# Editing a minibinder against a Straboviridae macro domain

The surface covered by the binder was a mostly helical face of a macro domain-containing protein from Straboviridae. It offered patches of leucine, isoleucine and tyrosine, interspersed with polar and charged side chains on the helices and neighbouring loops. The binder, 65 residues long, lay across this face with two helices. All structures and binding effects described here were computational predictions, with no experimental measurement behind them.

Target sequence: MIIKEIDGDIVQLFREGNKIAHGCNCFHTMGAGVAGQLAKAFPGILKADKTHWPKGDLSKLGNYGSYYKHDAGYCFNLYTQYEPGPNVDYGAIANSFSKLNEMYVTTYSTPEIYIPKIGAGIAGGDWDIISKLINAVTPNLDIIVVNYKAY

Starting binder sequence: MKVTKEEAKELLKIFKKSYDNKKESFKERREEAGGKDPAFYDYADKVIDLQYKQAKNIFKKLIEQ

Structure prediction before any mutation:
Amino acid sequence: MIIKEIDGDIVQLFREGNKIAHGCNCFHTMGAGVAGQLAKAFPGILKADKTHWPKGDLSKLGNYGSYYKHDAGYCFNLYTQYEPGPNVDYGAIANSFSKLNEMYVTTYSTPEIYIPKIGAGIAGGDWDIISKLINAVTPNLDIIVVNYKAY
Amino acid sequence: MKVTKEEAKELLKIFKKSYDNKKESFKERREEAGGKDPAFYDYADKVIDLQYKQAKNIFKKLIEQ
């Protein structure tokens, strides 16, 4: 569940060895927002997206992919919308976070995972709804919401 | 920040509406394709139904606790 909200930089948090997650479309585009910043700094994030599923494959929707960089951390690509743009899919948010949570159901530790406000920016979603969806499906995750703040 | 049973019921309604809209959108795409690529649209219908069932089951479990 969401346990706190911080000011920070999700790209830097990944570089520092943390687990992060972000929202993705199903069409291999990471040109804008947090996804764009991550793909620019770490091209392997987009490469992992392209490796697992064909462009436009509907089976991505409501799933997630993972990317590990040995000198950084884990990045989870959550497929929270089908097409790019203001196309948030609340069911895909619930399904993708539930599947991520299932990876940790049997562990005795609860991982910290840093996220932006997934679905609320370019995707056009209501964060009050999205935060409740996330909390409903992530009892085995400690989620930290990151708001970008320039120093 | 635990979700209440009443909040889970409201989320289920929002969720159902989102999936109904997606099914209608893909029905329209199939019609616009004019009979081209029927295997893709048959697959899309099955995937959308499966995704709905998966997410619905999550919220049903929360309501029925």
């Amino acid at each position: 569940m969401i346990i706190k909200e911080i000011d920070g930089d999700i790209v830097q948090l990944f570089r520092e060895g943390n687990k992060i997650a972000h929202g993705c479309n199903c069409f291999h585009t990471m040109g804008a927002g947090v996804a764009g910043q991550l793909a620019k700094a770490f091209p392997g994030i987009l490469k992992a997206d392209k490796t697992h599923w064909p462009k436009g494959d509907l089976s991505k929707l409501g799933n997630y992919g993972s990317y590990y960089k040995h000198d950084a951390g884990y990045c989870f690509n959550l497929y929270t919308q089908y097409e790019p743009g203001p196309n948030v899919d609340y069911g895909a948010i619930a399904n993708s976070f539930s599947k991520l949570n299932e990876m940790y159901v049997t562990t005795y530790s609860t991982p910290e995972i840093y996220i932006p406000k997934i679905g609320a920016g370019i995707a056009g979603g209501d964060w009050d709804i999205i935060s409740k969806l996330i909390n409903a499906v992530t009892p085995n995750l400690d989620i930290i919401v990151v708001n970008y703040k320039a120093y | 920040m635990k979700v209440t049973k009443e909040e889970a019921k409201e989320l289920l309604k929002i969720f159902k509406k989102s999936y109904d809209n997606k099914k209608e959108s893909f029905k329209e795409r199939r019609e616009e394709a004019g009979g081209k690529d029927p295997a893709f649209y048959d697959y899309a219908d099955k995937v959308i139904d499966l995704q709905y069932k998966q997410a619905k089951n999550i919220f049903k479990k929360l309501i029925e606790q």

At each step a script made an edit to the best design so far, called the reference, and the result was compared with that reference.

## Step 1: Glu7Tyr

Glu7Tyr was predicted to be harmful. In the starting design, Glu7 on the binder's first helix had rested against target Lys132 and formed a salt bridge with it. With tyrosine there, the model could not place the binder reliably, so no new contacts could be read. Losing the negative charge beside the lysine was a plausible cause, though the ring's bulk may also have mattered. The starting design remained the reference.

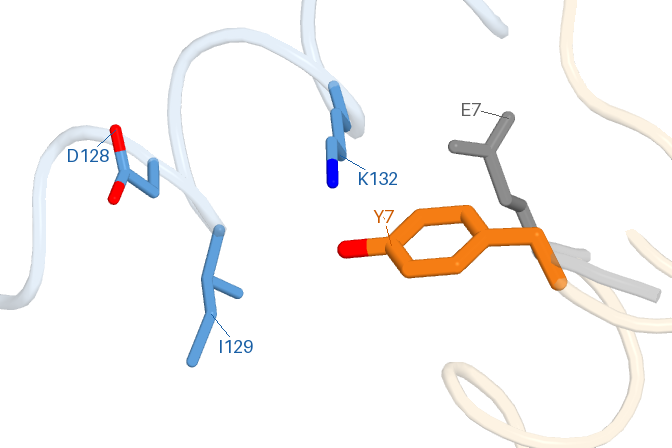
Glu7Tyr near target Asp128, Ile129 and Lys132, with the old side chain in gray, the new one in orange and target residues in blue. Dashes in these pictures mark polar contacts in a single prediction; the text counts only contacts that most of the models share.

## Step 2: Arg29Glu

By the model, Arg29Glu made the design less likely to bind. Arg29, far along the first helix, had formed a salt bridge with Glu83 in a target loop. The edited binder had no dependable bound arrangement. Reversing the charge presumably turned an attraction into a repulsion between acidic groups, and the edit was dropped.

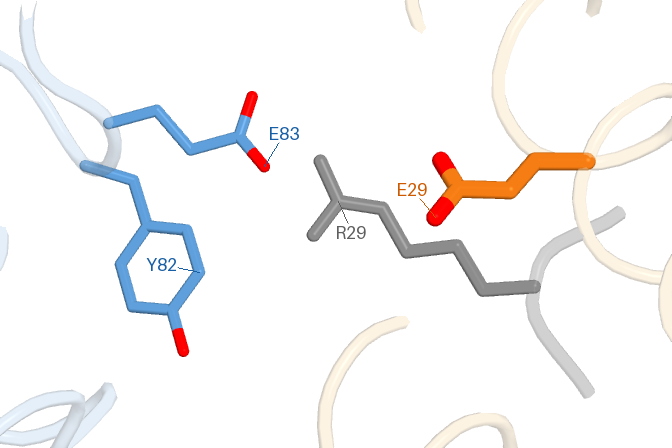
Arg29Glu beside target Tyr82 and Glu83.

## Step 3: Met1Gln

Met1Gln was predicted to be harmless but brought no gain. The binder's first residue, in a terminal loop, only grazed the target's own Met1 and Asn135, and glutamine did the same. So marginal a contact apparently left little to choose between a nonpolar and a polar side chain. The reference stayed as it was.

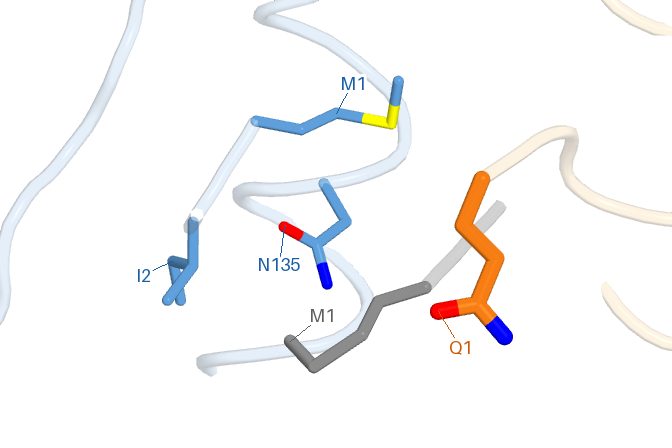
Met1Gln on the binder, with target Met1, Ile2 and Asn135.

## Step 4: Ser18Thr

The Ser18Thr design was about level with the reference by the score. Ser18, in the middle of the first helix, had only brushed target Asp89, whereas threonine settled against it. The extra methyl group seemed to fit, but the closer contact gave no predicted advantage and serine was retained.

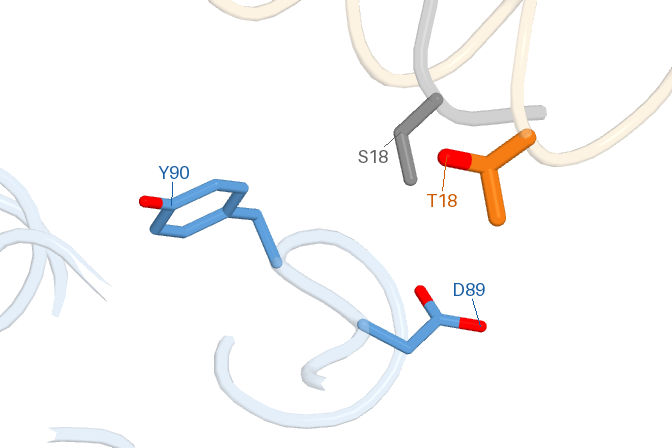
Ser18Thr next to target Asp89 and Tyr90.

## Step 5: Gln51Met

Gln51Met was predicted to leave the stability of the complex about the same. Gln51, on the binder's second helix, had hydrogen-bonded to the backbone of target Leu58 and Leu61 and leaned on Leu61. Methionine gave up those bonds but lay against Leu61 and Ala92, while the position's own backbone stayed bonded to target Asn95.

Elsewhere, binder Phe40 and Tyr43 gained contact with target Leu58, and binder Ala55 lost its backbone bond to Asn95. Added nonpolar contact may have offset the lost hydrogen bonds. The edit was not kept.

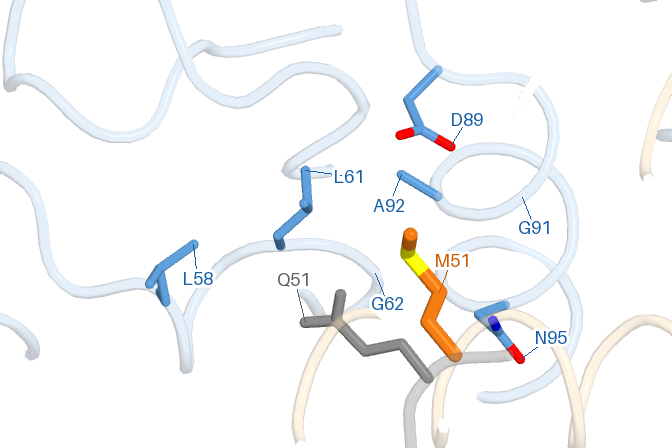
Gln51Met among target residues including Leu58, Leu61, Ala92 and Asn95.

## Step 6: Phe15Leu

With Phe15Leu the design was far more likely to bind, by the model. Phe15 on the first helix had lain against target Gly91, and leucine met Tyr90 instead. On the second helix, binder Phe59 gained contact with target Val137. A smaller, branched side chain may have suited this nonpolar patch better than a rigid ring, letting both helices settle onto it. The edited design became the reference.

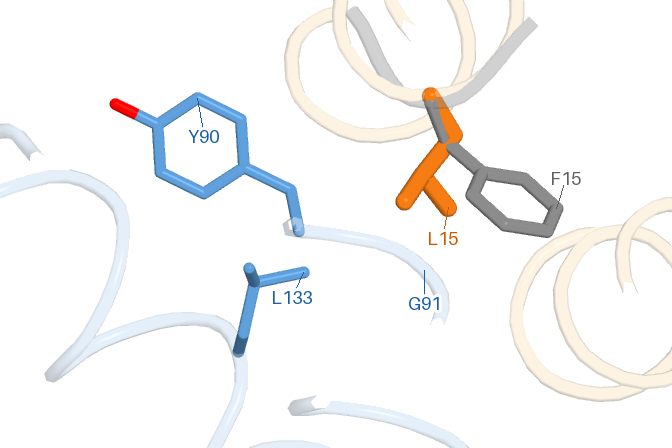
Phe15Leu with target Tyr90, Gly91 and Leu133.

## Step 7: Gln51Gly

Gln51Gly was predicted to destabilize the complex. Removing the side chain eliminated the hydrogen bonds to the backbone of target Leu58 and Leu61, leaving the bond from the binder's backbone to Asn95. Binder Ile48 also lost touch with Leu58. New contacts from binder Leu15, Tyr19 and Phe40, to target Leu133, Gly91 and Leu58 respectively, did not make up the difference.

Unlike methionine, glycine offered nothing to fill the vacated space, and its flexibility may have weakened the helix. The reference kept Gln51.

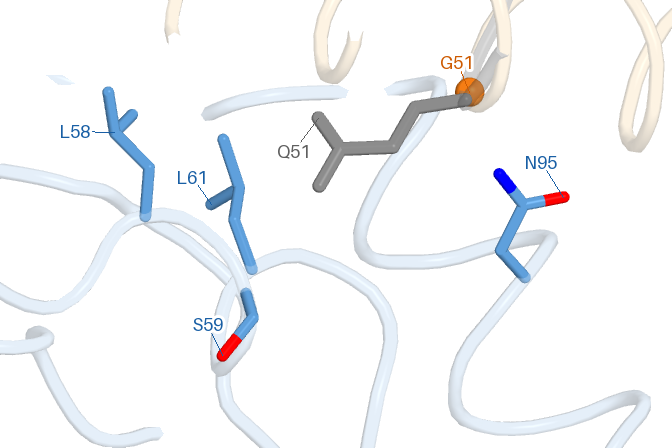
Gln51Gly opposite target Leu58, Ser59, Leu61 and Asn95.

## Step 8: Ala8Leu

Ala8Leu was predicted to be helpful. Ala8, early in the first helix, had made no consistent contact with the target, and leucine only just reached target Ala136. Meanwhile, binder Ile58 eased away from target Val137. These contacts did not explain the gain well. The larger side chain may have improved packing within the binder at the edge of the interface. The new reference carried Ala8Leu/Phe15Leu.

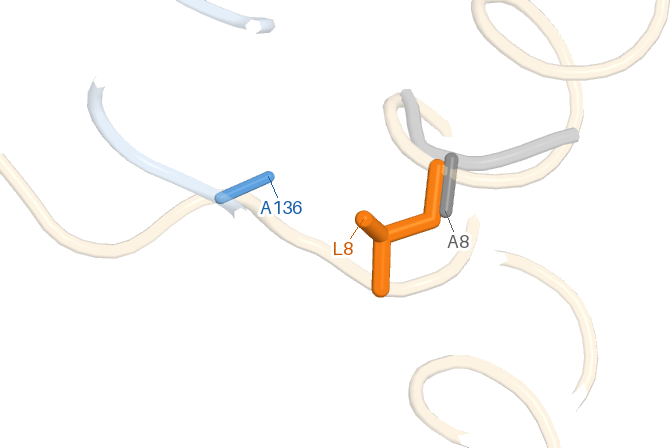
Ala8Leu near target Ala136.

## Step 9: Gln54Glu

After Gln54Glu, the design was about as likely to bind as before, by the model. Gln54 on the second helix had made only glancing contact with target Asn95 and Lys99. Glutamate rested on Asn95 and formed a salt bridge with Lys99. The charges matched, but a surface ion pair can cost about as much in displaced water and lost mobility as it returns, which may have happened here. The edit was not adopted.

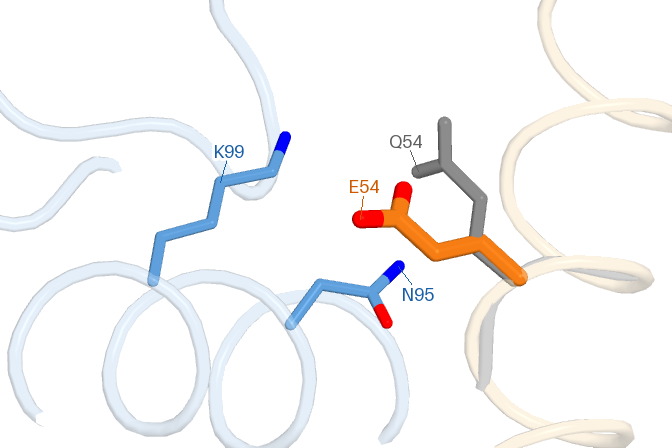
Gln54Glu with target Asn95 and Lys99.

## Step 10: Gln51Gly

Tried on the Ala8Leu/Phe15Leu reference, Gln51Gly was again inferior by the score. The side-chain bonds to the backbone of target Leu58 and Leu61 disappeared, while the backbone bond to Asn95 survived. Binder Phe40 gained contact with Leu58, but Ile48 lost it, and binder Tyr43 and Val47 lost their hydrogen bond and packing, respectively, with target Ser59. This suggested that the side chain at position 51 helped seat the neighbouring stretch of helix. The edit was discarded.

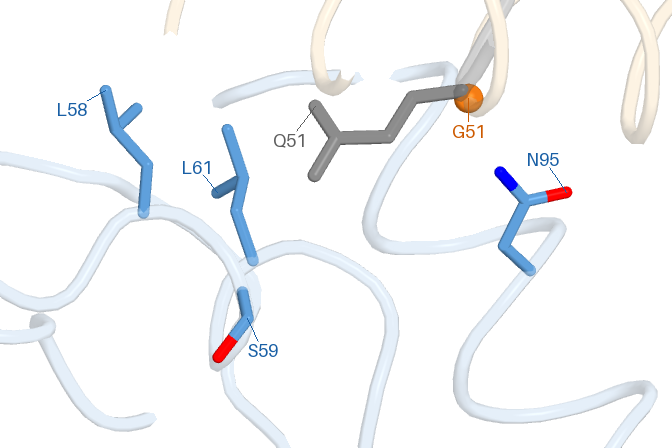
Gln51Gly in the Ala8Leu/Phe15Leu design, with target Leu58, Ser59, Leu61 and Asn95.

## Step 11: Ser18Gln

The model found Ser18Gln less likely to bind. Serine had only skimmed target Asp89 and Tyr90, whereas glutamine pressed against both and hydrogen-bonded to the backbone of Val88 and Tyr90. Binder Phe40, Tyr43 and Gln51 also picked up contacts with target Tyr82, Leu58 and Asn95, respectively.

However, binder Phe26 lost its packing against Leu58 and Tyr82, and Tyr43 lost its hydrogen bond to target Ser59. Since threonine had been tolerated, the longer glutamine may have shifted the binder, gaining local contacts at the expense of distant ones. Serine stayed.

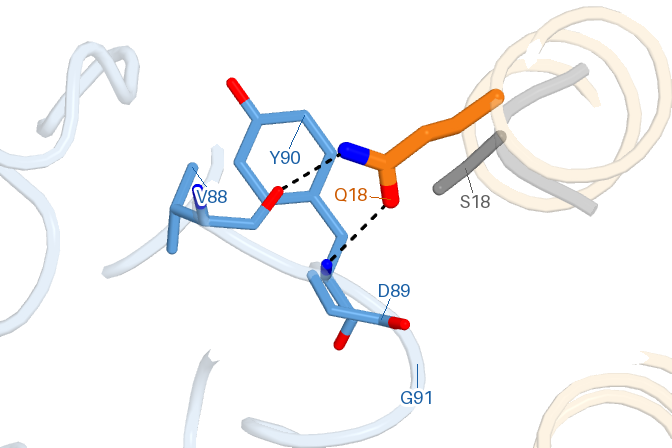
Ser18Gln against target Val88, Asp89, Tyr90 and Gly91.

## Step 12: Phe26Trp

Phe26Trp was predicted to be neither helpful nor harmful. Phe26 on the first helix had lain against target Leu58 and Tyr82, and tryptophan kept the same partners. The patch seemed to accept either aromatic side chain without rewarding the larger one. The reference was unchanged.

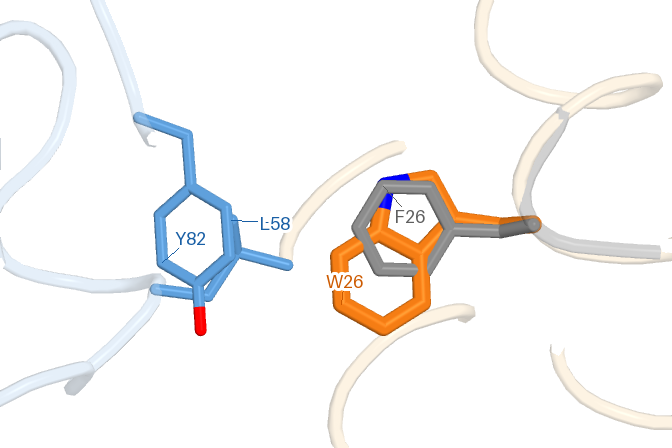
Phe26Trp beside target Leu58 and Tyr82.

## Step 13: Asp20Asn

The score did not separate Asp20Asn from the reference. Neither aspartate nor asparagine at this first-helix position made lasting contact with the target, so the lost charge probably had no partner there to affect. Asp20 was retained.

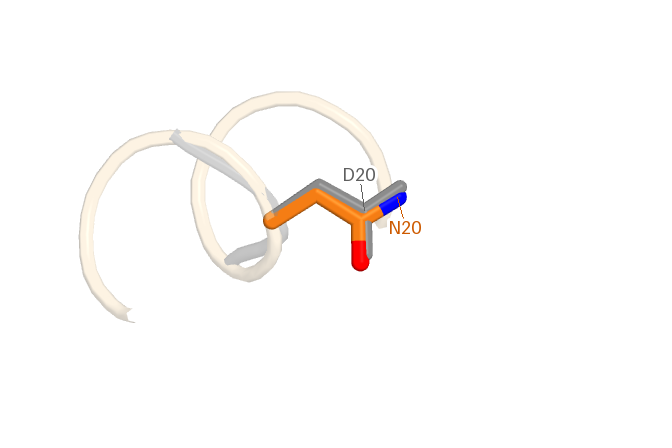
Asp20Asn, with no target residue close enough to be drawn.

## Step 14: Ile58Leu

Ile58Leu was predicted neither to stabilize nor to destabilize the complex. Binder Ile58, late in the second helix, had lightly touched target Asn95, Ser98 and Val137, and leucine made firmer contact with Val137. The two side chains have the same volume and similar nonpolar character, which may be why the altered branching mattered little. The edit was not carried forward.

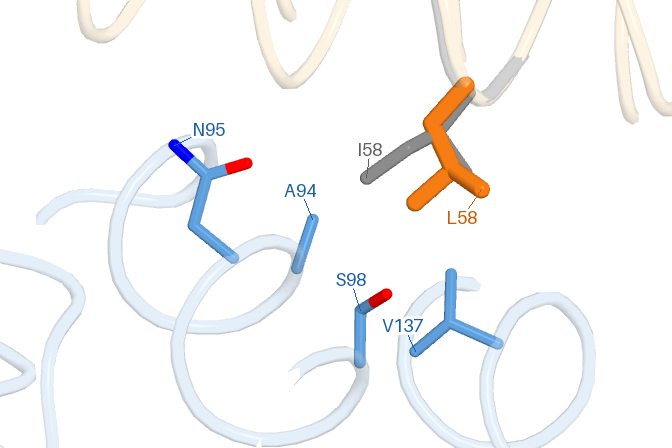
Ile58Leu with target Ala94, Asn95, Ser98 and Val137.

## Step 15: Met1Gly

Met1Gly was harmless in the prediction, with no benefit either. The binder's methionine had faintly contacted target Met1, Ile2 and Asn135. Glycine made a backbone hydrogen bond to Asn135, and binder Tyr19 gained contact with target Gly91. Together with Met1Gln, this suggested that the terminal side chain contributed little. Methionine remained in the reference.

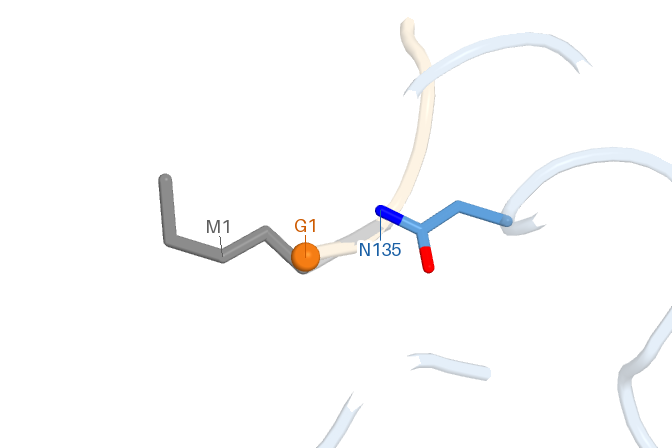
Met1Gly near target Asn135.

## Step 16: Leu62Phe

Leu62Phe was predicted to destabilize the complex severely. Leu62, near the end of the second helix, had rested on target Ala136, and phenylalanine did too. Binder Tyr19 even gained contact with target Gly91 and a hydrogen bond to Asn95, while binder Ile58 closed onto target Val137. The contacts did not account for so large a decline. One possibility was that the ring crowded the binder's own packing. The edit was rejected.

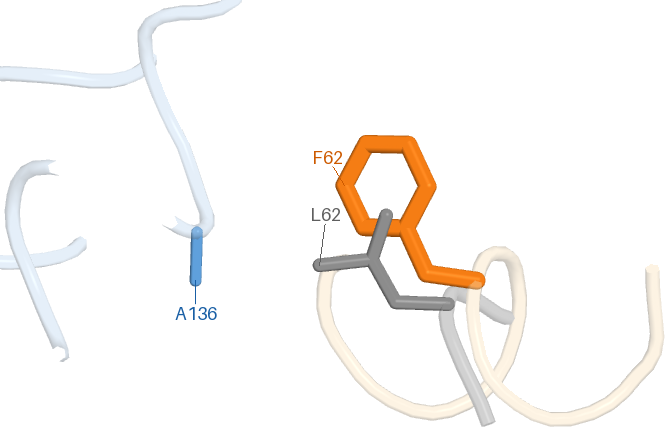
Leu62Phe next to target Ala136.

## Step 17: Lys22Ala

The Lys22Ala design was far inferior by the score. Lys22 on the first helix had formed a salt bridge with target Asp89, and alanine had no persistent target contact. Binder Val3 and Glu7 also lost their packing against target Lys132, and Phe26 lost contact with target Leu58. Binder Tyr43 gained contact with Leu58 and Gln51 a hydrogen bond to target Asn95, without compensating. Losses so far apart suggested that the salt bridge helped position the whole first helix. Lysine was kept.

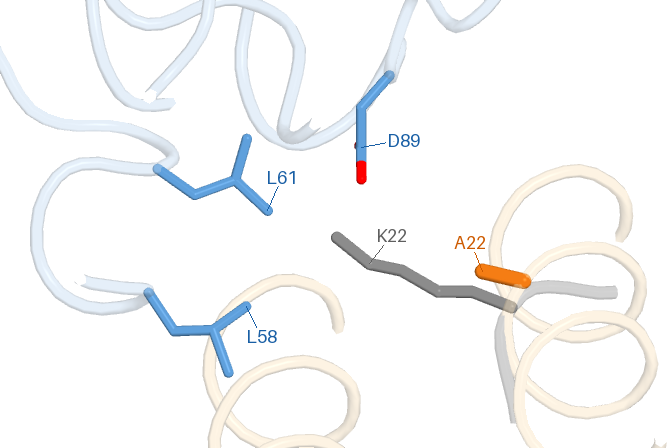
Lys22Ala with target Leu58, Leu61 and Asp89.

## The Ala8Leu/Phe15Leu design

The best design overall was Ala8Leu/Phe15Leu. By the model, it was far more likely to bind than the starting design, and its interface was predicted with confidence.

Final binder sequence: MKVTKEELKELLKILKKSYDNKKESFKERREEAGGKDPAFYDYADKVIDLQYKQAKNIFKKLIEQ

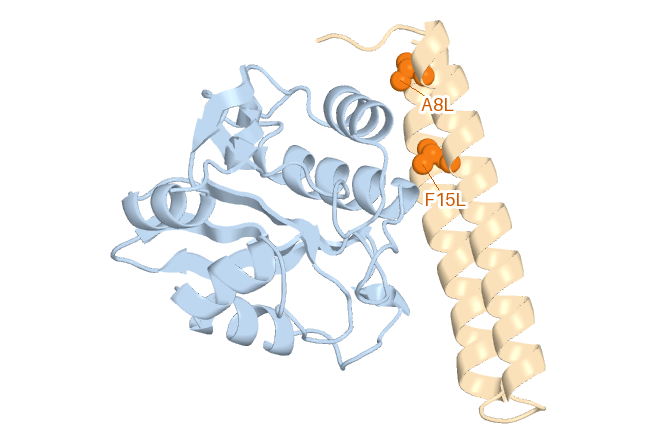
The final complex, with the target in pale blue, the binder in pale orange and the side chains of Leu8 and Leu15 as orange spheres.

## What the target wanted from a binder

The predictions favored complementary charges along the first helix: binder Glu7 against target Lys132, Lys22 against Asp89, and Arg29 against Glu83. Removing or reversing these charges was predicted to be harmful, whereas adding a salt bridge to target Lys99 made little difference.

They also favored moderately sized nonpolar side chains over the patch formed by target Tyr90, Ile129, Leu133, Ala136 and Val137, which binder Leu11, Ile14, Leu15, Phe59 and Leu62 covered. Leucine was strongly preferred to phenylalanine at binder positions 15 and 62, and preferred to alanine at position 8. Against target Leu58 and Tyr82, either phenylalanine or tryptophan served at position 26.

Binder position 51 needed a side chain long enough to reach the target around Leu61, through glutamine's hydrogen bonds or methionine's packing, while position 18 suited a small serine or threonine. Positions 1, 20 and 58 tolerated the edits tried. The predictions argued against glycine at 51, glutamine at 18, and treating extra contacts alone as a sign of stronger binding.